Biochemist: This site mixes greasy side chains with charges of both signs and exposed loop backbone. How does a small helical binder cover the first while finding partners for the rest? The target is a DUF4268 domain-containing protein from Chryseobacterium, and the binder is a 65-residue minibinder.

Target: MMNINPYRLFYTFTKIEKMDSAFYLNEFRLAAGEIPKEKLDKDHLNLSIDTVLESVALKMYKSEWYGDAELPKEASGRIFFSIWVNEKTIEEGRIYYNIHALKLRELKRYKIASKDFAKNFRNEFLKHQKEWPNVSVNFGPLTLMEGWIELKNDFIQEDVYNLAQKFLKINSIIDKVLEKYKKQ

Starting binder: MTQLEQTIQAHEILTAAHERFVRQLEKVKASGGGSPAELARLKKAADDLAFAKEVFEDHLEELLK

Predicted structure:
């Protein structure tokens, strides 16, 4: 009978998963670095890559989608795109993505009911929905859409880059829907 | 997923963020005011808590409408 050390095999898998914040931060940062600055600047988009709530996240947003400058940056996000992983999603073998719409009533230039905003966004998003892998809009109004892709360790940079490019294609939907709520 | 389920999930995330903040604050207290690295981790935990609080409050407001 072959002697196989079960602790070595288990430890190897566990070690890879448990070492992962620095690895995923680096992969996400390298993916974001491939996005042409011209494309981001054209649409006034900002990127941040950091940890948040024990997750590694790439966030994409415009200053106009954030609340009052007097708020702490971490509490001022109202609309942003996210691509993210954490220990649970890595165990599932998935990278998740979504669009958040939080406390929209606090966007001073607008008068927004969140349910109505979500409905209008989803109407505009419908023609794009087939292009988004495993996406759902079956949430309350604060998660406009969410989906996932398979986590493939050798393809994280390419896959995150491609998701970010998909968000670049649709960022104007947010602005189009916001225009319906502008205060006079 | 229902608004109730989302609100409960947001509350669980808030509770966990608060517990992480408390643990980091205790480390800073134990070190007599904290190294720059410890204070940076405290700031991170505080930022996470602020975000989780924003999310939970919004879900709760939607639930109570």
């Amino acid at each position: 009978m072959m002697n196989i050390n079960p602790y070595r095999l288990f430890y190897t898998f566990t070690k890879i998963e448990k070492m992962d914040s620095a690895f995923y931060l680096n992969e996400f940062r390298l993916a974001a670095g491939e996005i042409p600055k011209e494309k981001l600047d054209k649409d006034h988009l900002n990127l941040s890559i950091d940890t948040v709530l024990e997750s590694v996240a790439l966030k994409m947003y415009k200053s106009e989608w954030y609340g009052d400058a007097e708020l702490p940056k971490e509490a001022s996000g109202r609309i942003f795109f996210s691509i993210w992983v954490n220990e649970k999603t890595i165990e599932e073998g998935r990278i998740y993505y979504n669009i958040h719409a939080l406390k929209l009533r606090e966007l001073k230039r607008y008068k927004i009911a969140s349910k109505d905003f979500a409905k209008n966004f989803r109407n505009e998003f419908l023609k794009h929905q087939k292009e988004w892998p495993n996406v759902s809009v079956n949430f309350g109004p604060l998660t406009l859409m969410e989906g996932w892709i398979e986590l493939k360790n050798d393809f994280i940079q390419e896959d995150v880059y491609n998701l970010a490019q998909k968000f670049l294609k649709i960022n104007s939907i947010i602005d189009k829907v916001l225009e319906k709520y502008k205060k006079q | 997923m229902t608004q109730l389920e989302q609100t409960i999930q947001a509350h669980e995330i808030l509770t966990a963020a608060h517990e992480r903040f408390v643990r980091q604050l205790e480390k800073v207290k134990a070190s007599g005011g904290g190294s720059p690295a410890e204070l940076a981790r405290l700031k991170k935990a505080a930022d996470d808590l602020a975000f989780a609080k924003e999310v939970f409050e919004d879900h709760l407001e939607e639930l109570l409408k």

Structural biologist: We can follow that through successive rounds of changes. Every structure and binding effect here is a model's prediction, presumably a reasonable guess, but never a measurement.

Biochemist: Take D48->S in the binder's second helix. What does the aspartate touch?

Structural biologist: It rests against target V52 and L53 and hydrogen-bonds to the L53 backbone, close to the like-charged target E54. With serine, predicted affinity decreases. It only grazes L53, so the lost bond and packing probably outweigh any relief from repulsion.

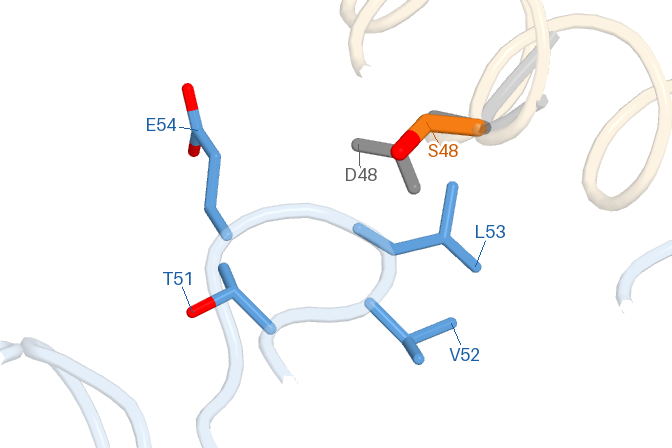
D48->S beside target V52, L53 and E54, with the old side chain gray, the new one orange and target residues blue. Dashes in these pictures mark polar contacts in a single prediction; the discussion ignores those that don't recur across predictions.

Biochemist: Next is E62->H, further along that helix.

Structural biologist: The glutamate lies against target P141 and L142. Predicted affinity holds about steady. Histidine contacts target N138, F139 and G140 instead, hydrogen-bonding to N138, in what looks like an even trade. The starting design remains the running best.

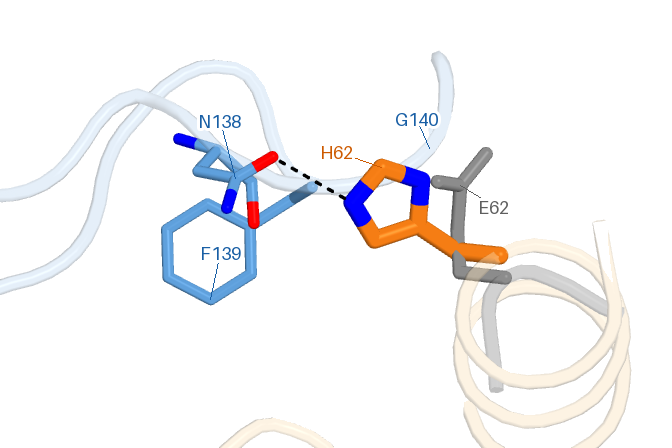
E62->H near target N138, F139 and G140, with the old binder overlaid on the new pose.

Biochemist: What about K44->I together with A50->D?

Structural biologist: Binder K44 forms a salt bridge with target D50 and a hydrogen bond to the T51 backbone, while binder A50 brushes target A75. This pair is far less likely to bind, by the model, and yields no reliable pose. Isoleucine cannot make lysine's polar contacts, and the added charge may be unwelcome, but the effects cannot be separated.

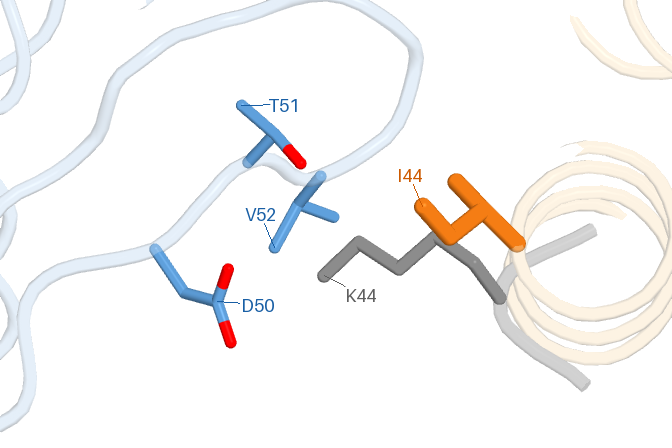
K44->I beside target D50, T51 and V52.

Biochemist: And D48->W?

Structural biologist: Again this replaces the aspartate bonded to the target's L53 backbone. Predicted affinity decreases sharply, and the model cannot place the binder with confidence. Tryptophan may be too bulky, and since serine also falls short, aspartate's particular reach and hydrogen bonding probably matter.

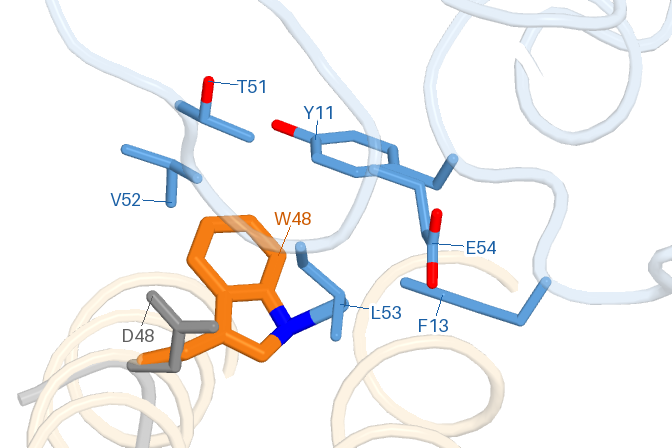
D48->W among target T51, V52, L53 and E54.

Biochemist: How does Q6->E fare with F51->W?

Structural biologist: Q6, in the first helix, skims target F139 and G140. F51, in the second, sits against target V52, L53, F80 and L102. The design is more likely to bind, by the model, and becomes the running best, carrying both changes forward. E6 packs against F139 and hydrogen-bonds to the G140 backbone, and binder M1 also meets F139. W51 keeps F80 and L102 but exchanges V52 and L53 for A75. A firmer hold on the loop or the larger ring could each explain the gain.

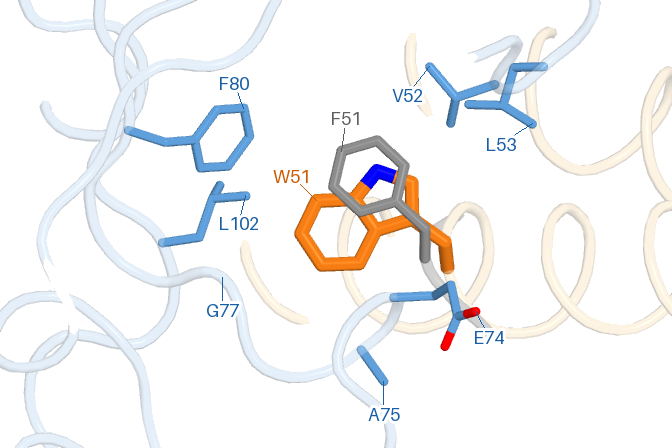
F51->W among target V52, L53, A75, F80 and L102.

Biochemist: Now D58->V with E62->D. What do those acids contact?

Structural biologist: D58 hydrogen-bonds to the target's K103 backbone and leans on K103 and L142, while E62 touches P141. There is a large decrease in predicted affinity. Valine keeps the packing but loses the bond, and the shorter D62 hardly reaches P141 or L142. Removing an acid near target K103 and R105 may be costly, though either change could be responsible.

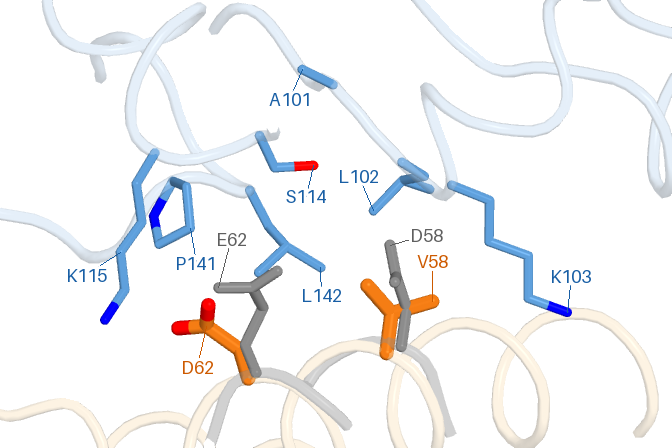
D58->V and E62->D near target K103, P141 and L142.

Biochemist: What does T15->I do in the first helix?

Structural biologist: The threonine has no consistent contact with the target. Predicted affinity is essentially unchanged. Isoleucine makes none either, so its extra hydrophobic surface presumably has nothing to cover. It is not kept.

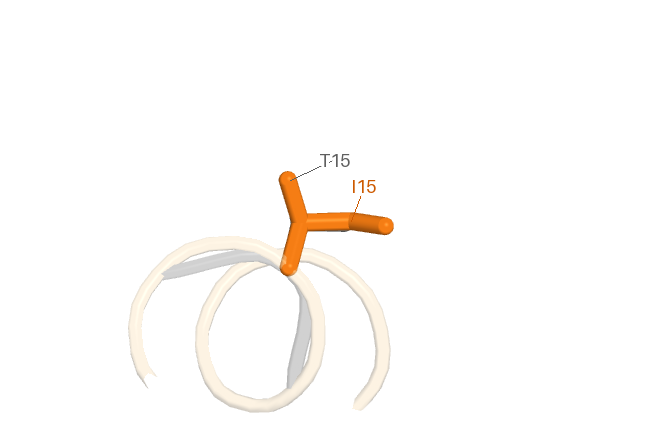
T15->I, with no target residue close enough to draw.

Biochemist: Suppose the change is K44->Y.

Structural biologist: In the running best, the lysine touches target T51 and hydrogen-bonds to its backbone. Tyrosine makes the design less likely to bind, by the model. The ring still meets T51, but the bond disappears, suggesting that packing alone is not enough here.

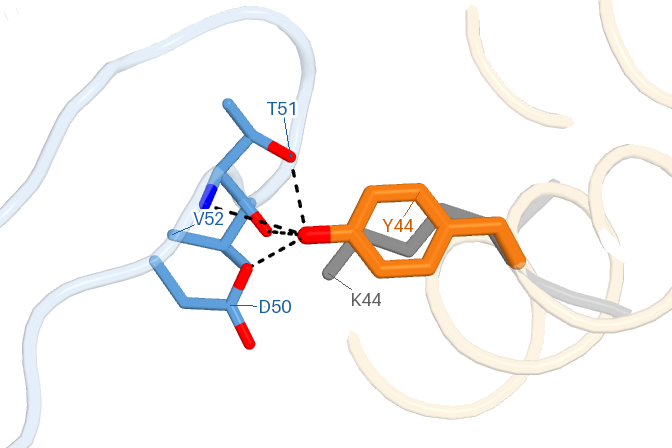
K44->Y beside target D50, T51 and V52.

Biochemist: And M1->N, at the binder's very tip?

Structural biologist: Methionine lies against target F139 and makes a backbone-to-backbone hydrogen bond with N138. Predicted affinity stays about level. Asparagine has no lasting contact, but binder T2 now meets F139, which may compensate. The running best keeps M1.

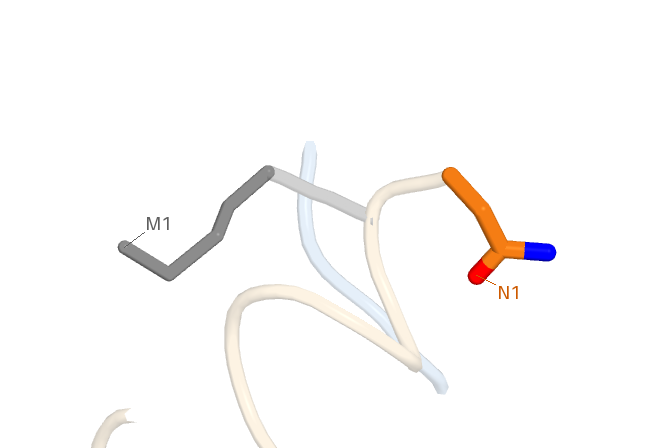
M1->N, with the old binder overlaid on the new pose and no target residue near enough to show.

Biochemist: What happens with D58->E?

Structural biologist: That aspartate bonds to the target's K103 backbone and contacts K103 and L142. The design is about as likely to bind, by the model, so D58 stays. Glutamate loses the backbone bond and L142, but still touches K103 and forms a salt bridge with target R105. The position seems to accept either acid, perhaps because one polar contact replaces another.

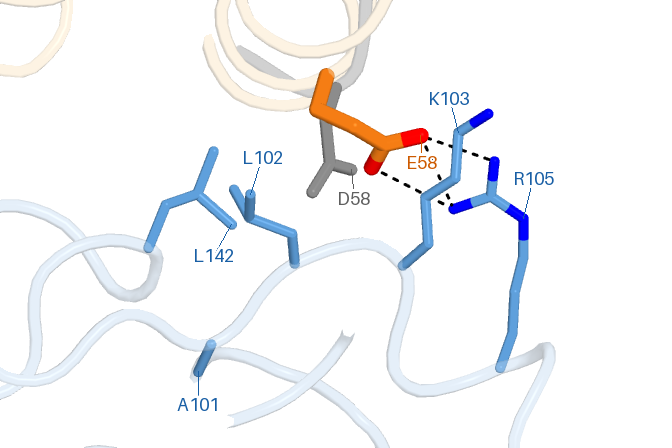
D58->E near target K103, R105 and L142.

Biochemist: Next door, consider E57->P.

Structural biologist: E57 only brushes target K103. Predicted affinity decreases with proline, which makes no sustained contact, even though binder K44 regains its salt bridge with target D50. The contacts explain little. Proline lacks the backbone NH that a helix needs, so it probably disturbs this stretch.

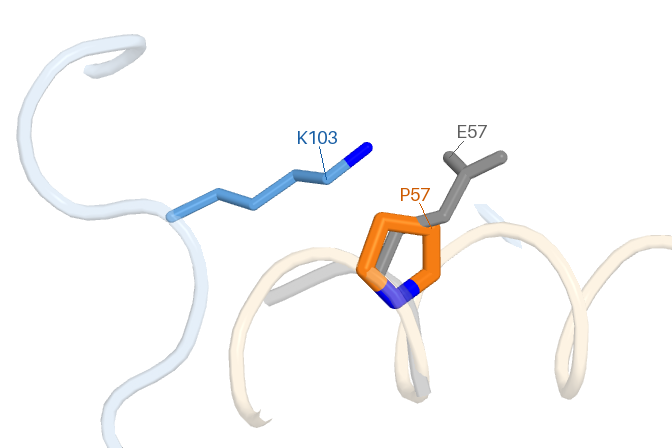
E57->P beside target K103.

Biochemist: What if W51->F is combined with D58->E?

Structural biologist: W51 contacts target A75, F80 and L102, and D58 holds K103 and L142. Predicted affinity shows no clear change, and the running best stands. Phenylalanine settles against V52 and L53, while E58 retains the packing and pairs with R105. Binder E62 also gains a salt bridge with target K115. Since D58->E alone is neutral, either ring appears workable at 51, and the earlier gain may owe something to E6.

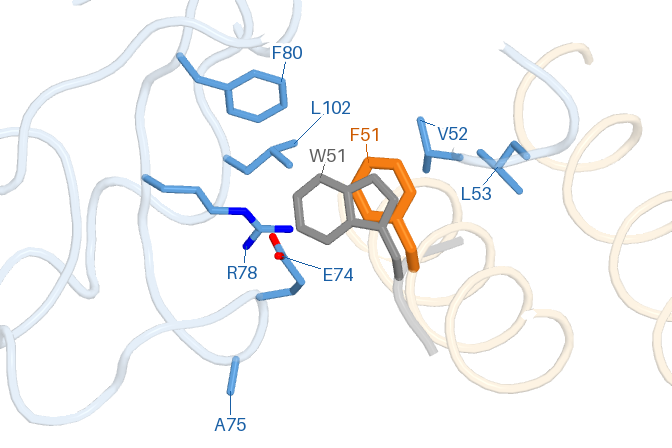
W51->F among target V52, L53, A75, F80 and L102.

Biochemist: Back in the first helix, how about R20->K?

Structural biologist: The arginine packs against target E54 and forms a salt bridge with it. Lysine leaves predicted affinity much the same. It preserves the bridge without the packing, so the positive charge may be enough. R20 is retained.

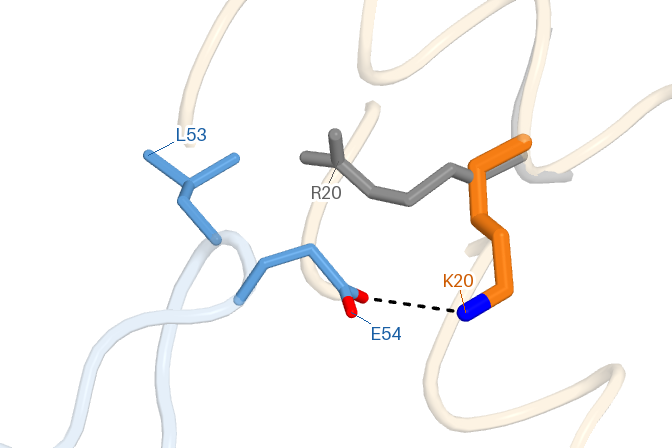
R20->K beside target L53 and E54.

Biochemist: And H59->Y in the second helix?

Structural biologist: Histidine rests on target L142. Predicted affinity increases, and this becomes the running best. Tyrosine keeps L142 and adds a hydrogen bond to target T143, while binder Q3 now touches P141. The likely reason is that its ring covers the leucine while its hydroxyl reaches a polar partner beyond histidine's range.

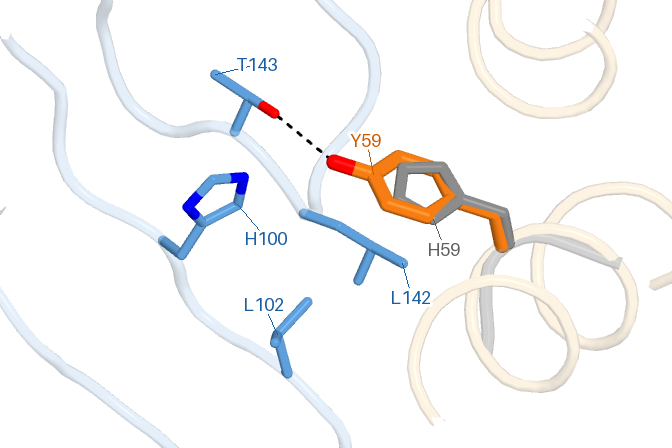
H59->Y near target H100, L102, L142 and T143.

Biochemist: What about Y59->P?

Structural biologist: This replaces the tyrosine that contacts target L142 and T143. By the model, the design is much less likely to bind, and no dependable pose emerges. Proline offers neither the aromatic face nor the hydroxyl, and it may also bend the helix. Tyrosine stays.

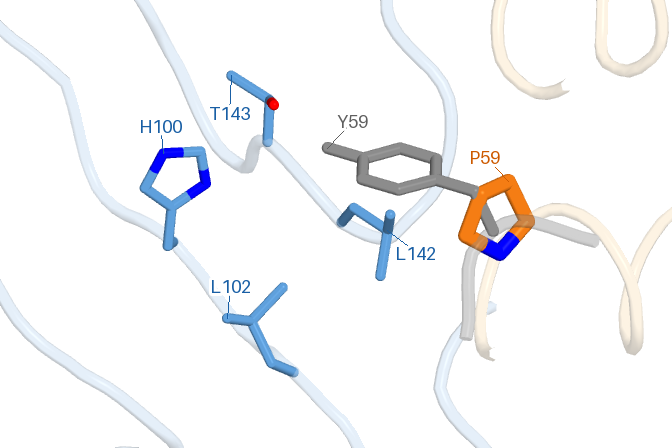
Y59->P near target H100, L102, L142 and T143.

Biochemist: Which design comes out best overall?

Structural biologist: The one carrying Q6->E, F51->W and H59->Y. Its predicted affinity is far higher than the starting design's, and its interface is modelled with confidence.

Final binder: MTQLEETIQAHEILTAAHERFVRQLEKVKASGGGSPAELARLKKAADDLAWAKEVFEDYLEELLK

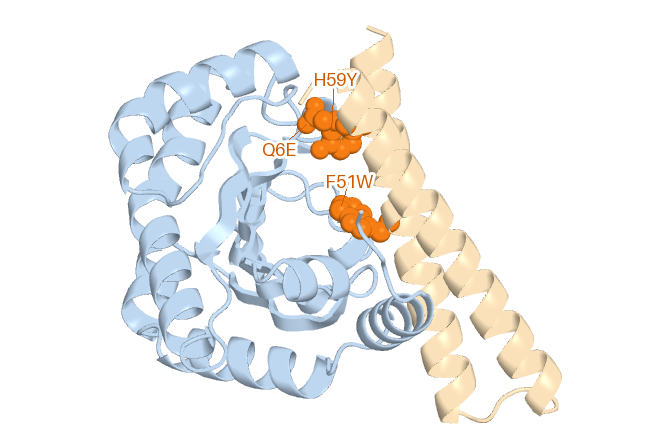
The whole final complex, with the target pale blue, the binder pale orange and side chains that differ from the start as orange spheres.

Biochemist: So what does this target want from a binder?

Structural biologist: The predictions favor an intact second helix that combines aromatic packing with hydrogen bonds to the target's backbone. They favor tryptophan or phenylalanine at binder position 51, over the hydrophobic patch, and tyrosine at 59, against target L142 and T143. Around those rings, binder K44 bonds to the T51 backbone, D48 to the L53 backbone, and either acid at 58 engages K103 or R105. Binder E54 and E61 also pair with those basic residues, though neither is varied.

In the first helix, E6 holds the target's F139 and G140, without a separately established benefit, and either arginine or lysine at 20 suits target E54. Positions 1 and 15 tolerate the changes tried, as does 62 with histidine. The predictions argue against proline in the second helix, serine or tryptophan at 48, and giving up the hydrogen bond at 44 for packing alone. They also disfavor valine at 58 combined with a shorter acid at 62.